# Side-chain edits in a nanobody designed against GreA

The target is transcription elongation factor GreA from Planctomycetota, possibly a single domain of it.

Target sequence: MDETQKSPADCGRIDEEQAAMADDRIPMTREGYDKKKAELDQMQNVEMIEITKRVATARDLGDLSENAEYHAAREDQGMLEARINMLRYQLSRAYIIDKDTLPTDSIAFGSRVKVKDLDMGEEEVFELVGPGQENPDKNRILTSSPIAQGLLGKKKGDKVEIQVPRGVIRFKVLEISVADLD

Starting nanobody, numbered sequentially along the chain: QVQLQESGGGLVQAGDSLRLSCAASGRPISRYSIGWFRQAPGKEREFVAGIILLLDITHYADFVKGRFTISRDNVKNTVYLQMNSLKPEDTAVYYCAARRGYNASIETGKYAYWGQGTQVTVSS

Every structure and binding outcome described here is a computational prediction, not a measurement.

1. The complex formed by the target and the binder bearing p.Ile106Thr is likely tighter than with the starting design. In CDR3, Ile106 only grazes the target's Asp137, whereas Thr106 hydrogen-bonds to it through both side chain and backbone. A hydroxyl probably suits this carboxylate better than a hydrocarbon does. Elsewhere, the binder's Tyr32 and Asn103 gain packing against target Met120 and Phe126, respectively. This mutant becomes the incumbent, the best design so far and the basis for further edits.

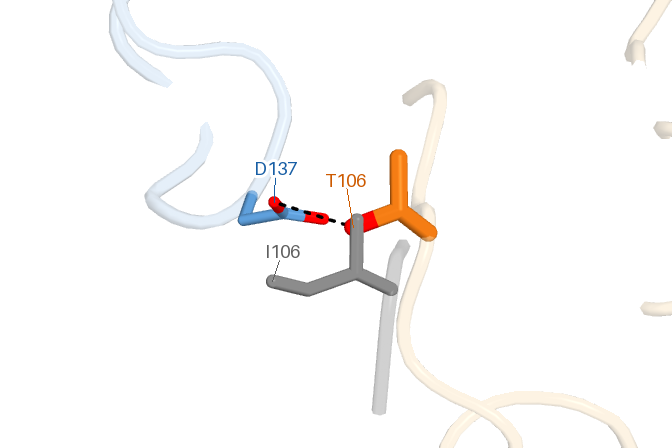
The p.Ile106Thr edit beside target Asp137, with the old side chain gray, the new one orange and target residues blue. Here and below, any dashes link polar atoms that lie close in one sampled model; only those that persist from model to model count as bonds in the text.

2. With p.Gly101Arg in CDR3, the binder is predicted to bind the target less readily. Gly101 hardly reaches target Glu124; the arginine forms a salt bridge with it, and binder Tyr102 gains packing on Glu124 and Phe126. However, binder Arg31 loses its hydrogen bond to the backbone of target Val168, while Tyr32 and Leu54 lose their packing on target Met120 and Arg166, respectively. The new ion pair seems to come at the expense of fit in the other loops, and the incumbent stays.

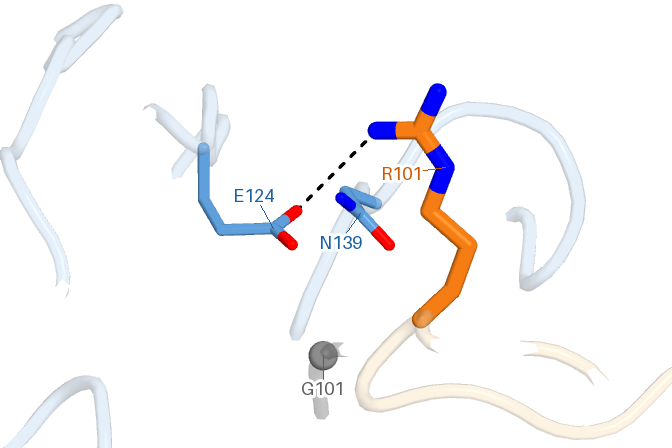
The p.Gly101Arg edit with target Glu124 and Asn139.

3. Under p.Tyr102Leu, predicted binding falls steeply. Tyr102, in CDR3, lies against the target's Asp117, Ile147, Ile169 and Phe171 and hydrogen-bonds to Asp117. With leucine, no reliable bound arrangement emerges. Tyrosine offers a broad ring to the nonpolar residues and a hydroxyl to the acid, and leucine plausibly fails to replace either. The tyrosine is kept.

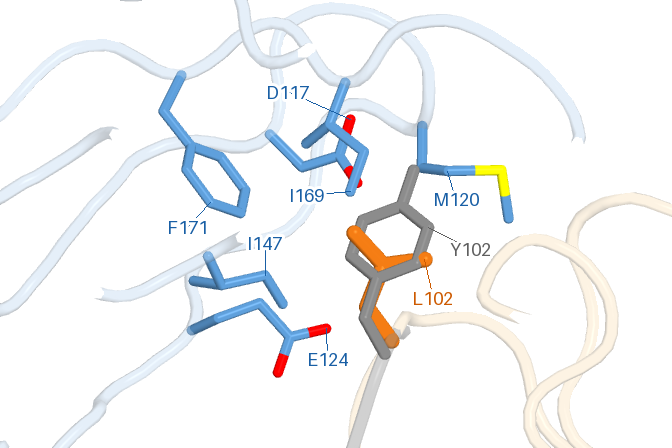
The p.Tyr102Leu edit among target Asp117, Met120, Glu124, Ile147, Ile169 and Phe171.

4. The mutant carrying p.Tyr32Leu and p.Leu54Phe should bind the target less avidly than the incumbent. In CDR1, Tyr32 rests on target Met120, but Leu32 finds no stable partner. In CDR2, Phe54 preserves the leucine's packing on target Val164, Arg166 and Ile169 and adds Gly167, yet the backbone-to-backbone hydrogen bond with Arg166 disappears. Either loss could matter, and neither edit is carried forward.

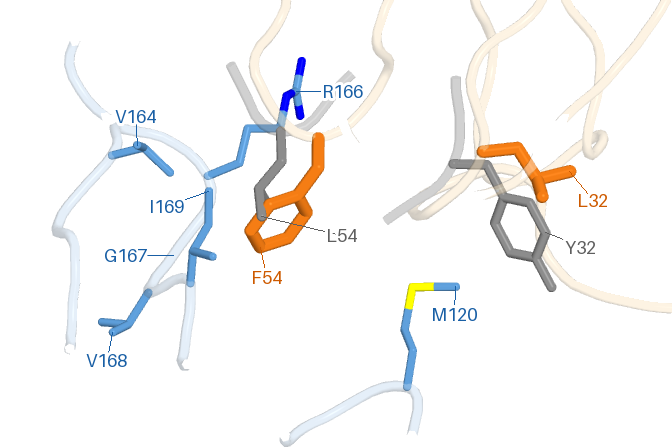
The p.Tyr32Leu and p.Leu54Phe edits with target Met120, Val164, Arg166, Gly167 and Ile169.

5. Applied to the incumbent, p.Leu54Gly is predicted to be severely detrimental to binding. The model can no longer place the binder with confidence. Glycine removes the side chain that covers target Val164, Arg166 and Ile169, and its flexibility may also unsettle the backbone pairing with Arg166. This single edit suggests that Leu54 is an anchor, and the leucine stays.

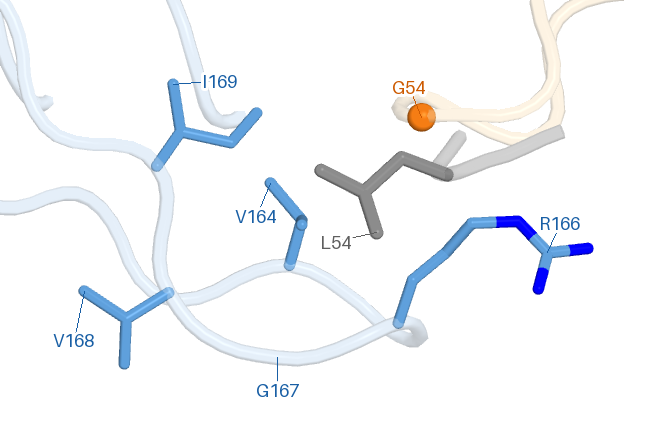
The p.Leu54Gly edit beside the target stretch from Val164 to Ile169.

6. When the binder bears p.Leu54Asn and p.Asn103Gly, the complex is likely far looser than with the incumbent. No dependable pose is found. Asn54 would bring a polar amide to the largely nonpolar patch at target Val164 and Ile169. Gly103, in CDR3, gives up the side chain of a residue that hydrogen-bonds to target Glu124 and Asn139 and packs on Phe126 and Asn139. The two effects cannot be separated, and both edits are dropped.

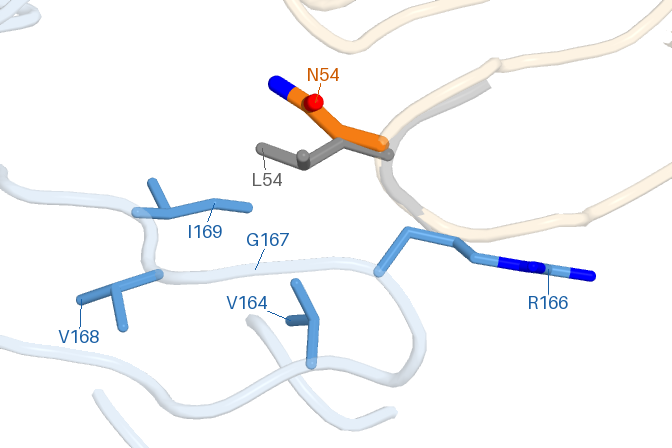
The p.Leu54Asn edit near target Val164, Arg166 and Ile169, with the mutant overlaid on the earlier design's pose.

7. Given p.Arg100Lys and p.Asn103Leu, both in CDR3, the binder is expected to bind the target more readily. Lys100 does what the arginine does, packing on target Met120 and Glu122 and forming a salt bridge with Glu122. Leu103 gives up the asparagine's hydrogen bonds to target Glu124 and Asn139 but still packs on Phe126 and Asn139. A nonpolar side chain may be the better neighbor for that phenyl ring, although neither edit is tested alone. The double mutant becomes the incumbent.

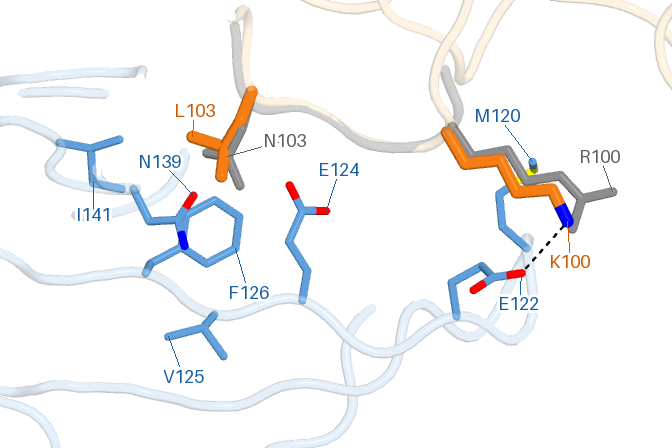
The p.Arg100Lys and p.Asn103Leu edits with target Met120, Glu122, Glu124, Phe126 and Asn139.

8. With p.Leu55Val in CDR2, predicted binding goes down. Both side chains pack on target Val164, so the local contacts do not explain the difference. Farther away, binder Lys110 loses a hydrogen bond to the backbone of target Asp137. The shorter, branched valine may seat the binder a little differently. Leu55 is retained.

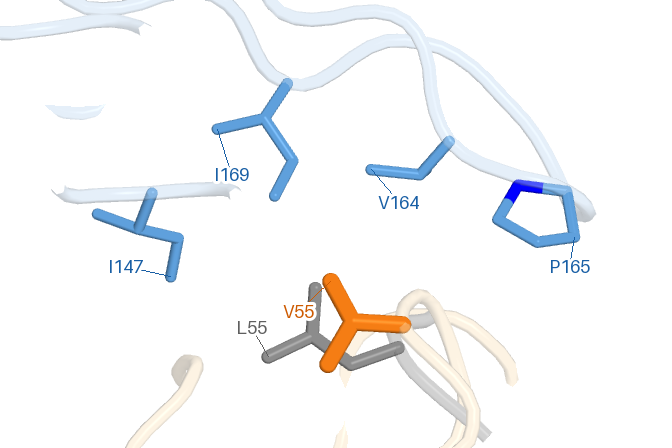
The p.Leu55Val edit near target Ile147, Val164, Pro165 and Ile169.

9. The p.Leu55Asp mutant should bind the target much less avidly than the incumbent. Where leucine packs on target Val164, aspartate merely brushes Pro146, Ile147, Val164 and Pro165, and the bond from binder Lys110 to the target's Asp137 backbone is again lost. A carboxylate is costly to strip of water, and these nonpolar neighbors probably offer little in return. The incumbent stands.

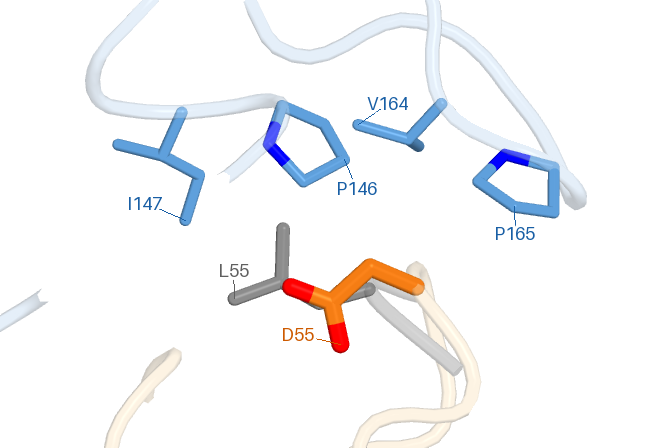
The p.Leu55Asp edit with target Pro146, Ile147, Val164 and Pro165, the old binder being overlaid on the new pose.

10. Applied together, p.Arg31Gln and p.Ala104Ile are predicted to be strongly detrimental to binding. Arg31, in CDR1, packs on target Asp119 and Met120, forms a salt bridge with Asp119 and hydrogen-bonds to the Val168 backbone, despite the like charge of target Arg170 nearby. The shorter, neutral Gln31 keeps only a faint touch on Met120, and binder Tyr32 loses its packing there too. In CDR3, position 104 skims target Pro136 and Asp137 as either residue. The contacts point toward the loss of arginine, but the pairing leaves that unproven. Both edits are discarded.

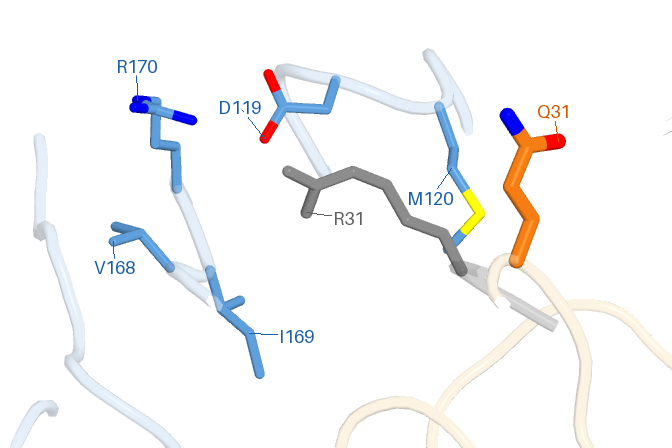
The p.Arg31Gln edit with target Asp119, Met120, Val168, Ile169 and Arg170.

11. The complex of the target with the binder bearing p.Leu54Val and p.Leu55Trp is likely much looser than with the incumbent. The two leucines normally share target Val164, and without them no trustworthy docking is obtained. Valine may be too short and tryptophan too bulky, though their contributions are unresolved. Hydrophobicity alone appears insufficient here, so both leucines stay.

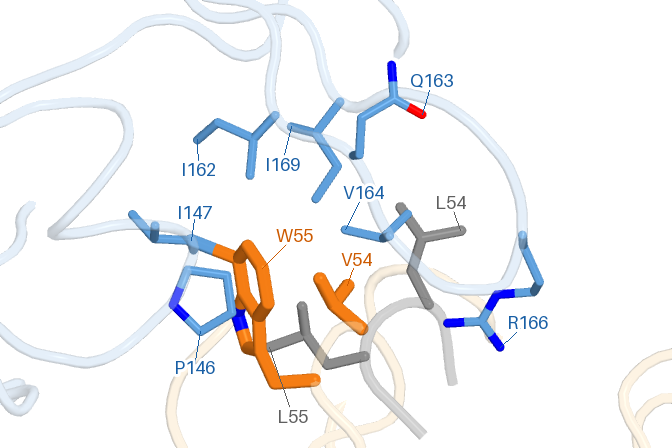
The p.Leu54Val and p.Leu55Trp edits near target Pro146, Ile147, Val164, Arg166 and Ile169.

12. Carrying p.Arg31Gln and p.Tyr102Phe, the binder is predicted to bind the target far less readily. Its position on the target becomes uncertain. Phenylalanine keeps the ring but lacks the hydroxyl for target Asp117, while glutamine lacks the charge for target Asp119. Because p.Arg31Gln also appears in mutant 10, which fares poorly with Tyr102 intact, this result cannot establish the hydroxyl's worth. The incumbent is unchanged.

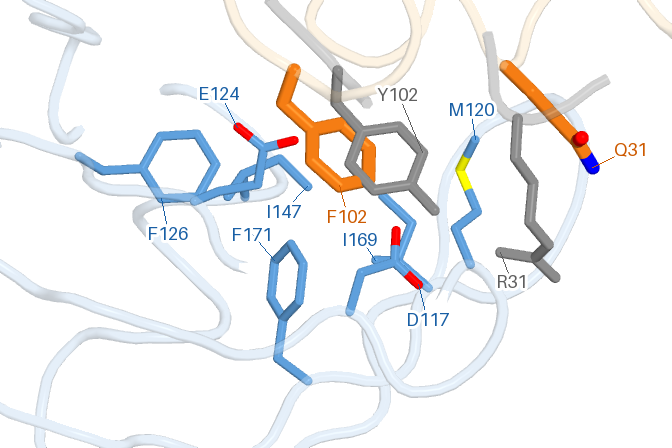
The p.Arg31Gln and p.Tyr102Phe edits with target Asp117, Met120, Ile147, Ile169 and Phe171.

13. Under p.Asp56Phe in CDR2, binding is expected to go down. Asp56 lies against target Arg166, whereas Phe56 makes no lasting contact with the target. A new hydrogen bond from binder Asn74 to Arg166 apparently does not compensate. A small acid is probably the better partner for this positive side chain, and Asp56 remains.

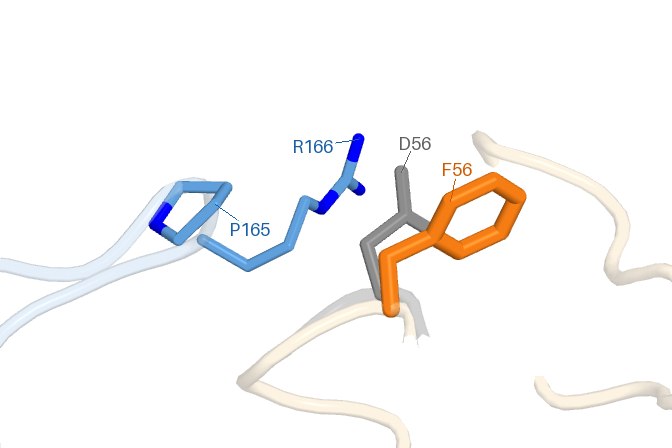
The p.Asp56Phe edit beside target Pro165 and Arg166.

14. The p.Ala104Val mutant should bind the target more avidly than the incumbent. Alanine and valine alike make only glancing contact with target Pro136 and Asp137, so the contacts leave the gain unexplained. Valine might steady CDR3, but the similarly branched isoleucine appears only alongside p.Arg31Gln and offers no clean check on that idea. This mutant becomes the incumbent.

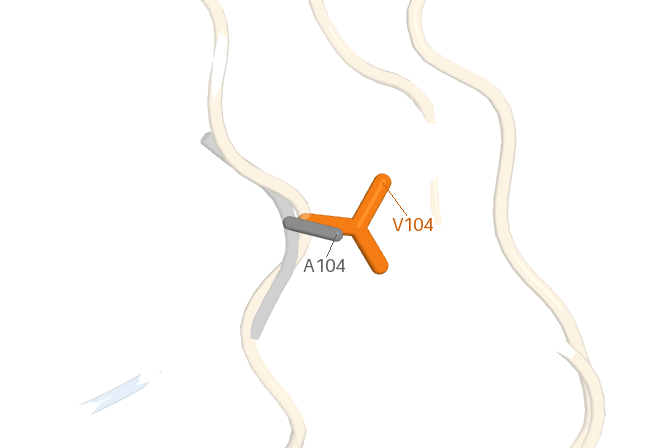
The p.Ala104Val edit, with no target residue near enough to be drawn.

15. Applied to this binder, p.Pro28Gly is predicted to be roughly neutral for binding. Pro28, in CDR1, has no consistent target contact, and glycine just grazes target Met120. Binder Asn74 gains a hydrogen bond to target Arg166 and Thr106 gains packing on target Asp137, while Tyr32 loses its packing on Met120. These shifts may offset one another, and the edit is not adopted.

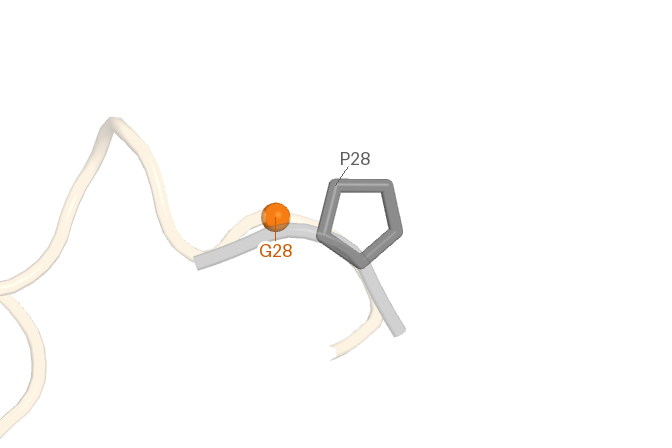
The p.Pro28Gly edit, which has no target residue within drawing distance.

The best design overall is mutant 14, which combines p.Arg100Lys, p.Asn103Leu, p.Ala104Val and p.Ile106Thr, all in CDR3. It is predicted to bind far better than the starting nanobody, although its modelled interface is only moderately certain.

Final sequence: QVQLQESGGGLVQAGDSLRLSCAASGRPISRYSIGWFRQAPGKEREFVAGIILLLDITHYADFVKGRFTISRDNVKNTVYLQMNSLKPEDTAVYYCAARKGYLVSTETGKYAYWGQGTQVTVSS

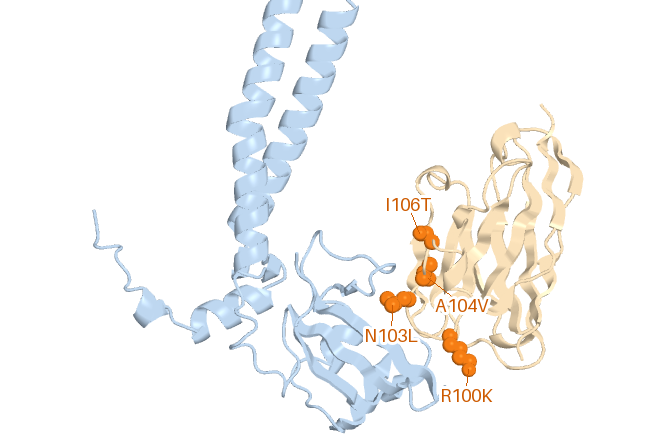
The whole final complex, with the target pale blue, the binder pale orange and side chains that differ from the start as orange spheres.

The predictions favor a binder that covers the target's nonpolar patch with well-fitted side chains. Tyrosine at binder position 102 spans target Ile147, Ile169 and Phe171 while bonding to Asp117. Leucines at 54 and 55 cover target Val164, and Leu54 also pairs its backbone with that of Arg166.

Around this core, the favored design matches the target's charges: Arg31 faces target Asp119, Lys100 faces target Glu122, and Asp56 faces target Arg166. The hydroxyls of binder Ser105 and Thr106 serve target Asp137, while binder Tyr32 and Leu103 rest on target Met120 and Phe126, respectively. Valine is preferred to alanine at 104, for reasons that remain unclear. Support for the choices at 31, 32, 100 and 103 comes from paired edits, and Ser105 is never varied.

The predictions argue against shrinking either CDR2 leucine, putting an acid at 55, replacing Tyr102 with leucine or Asp56 with phenylalanine, and probably against removing Arg31. They also disfavor arginine at 101, where a new salt bridge comes with the loss of established contacts elsewhere.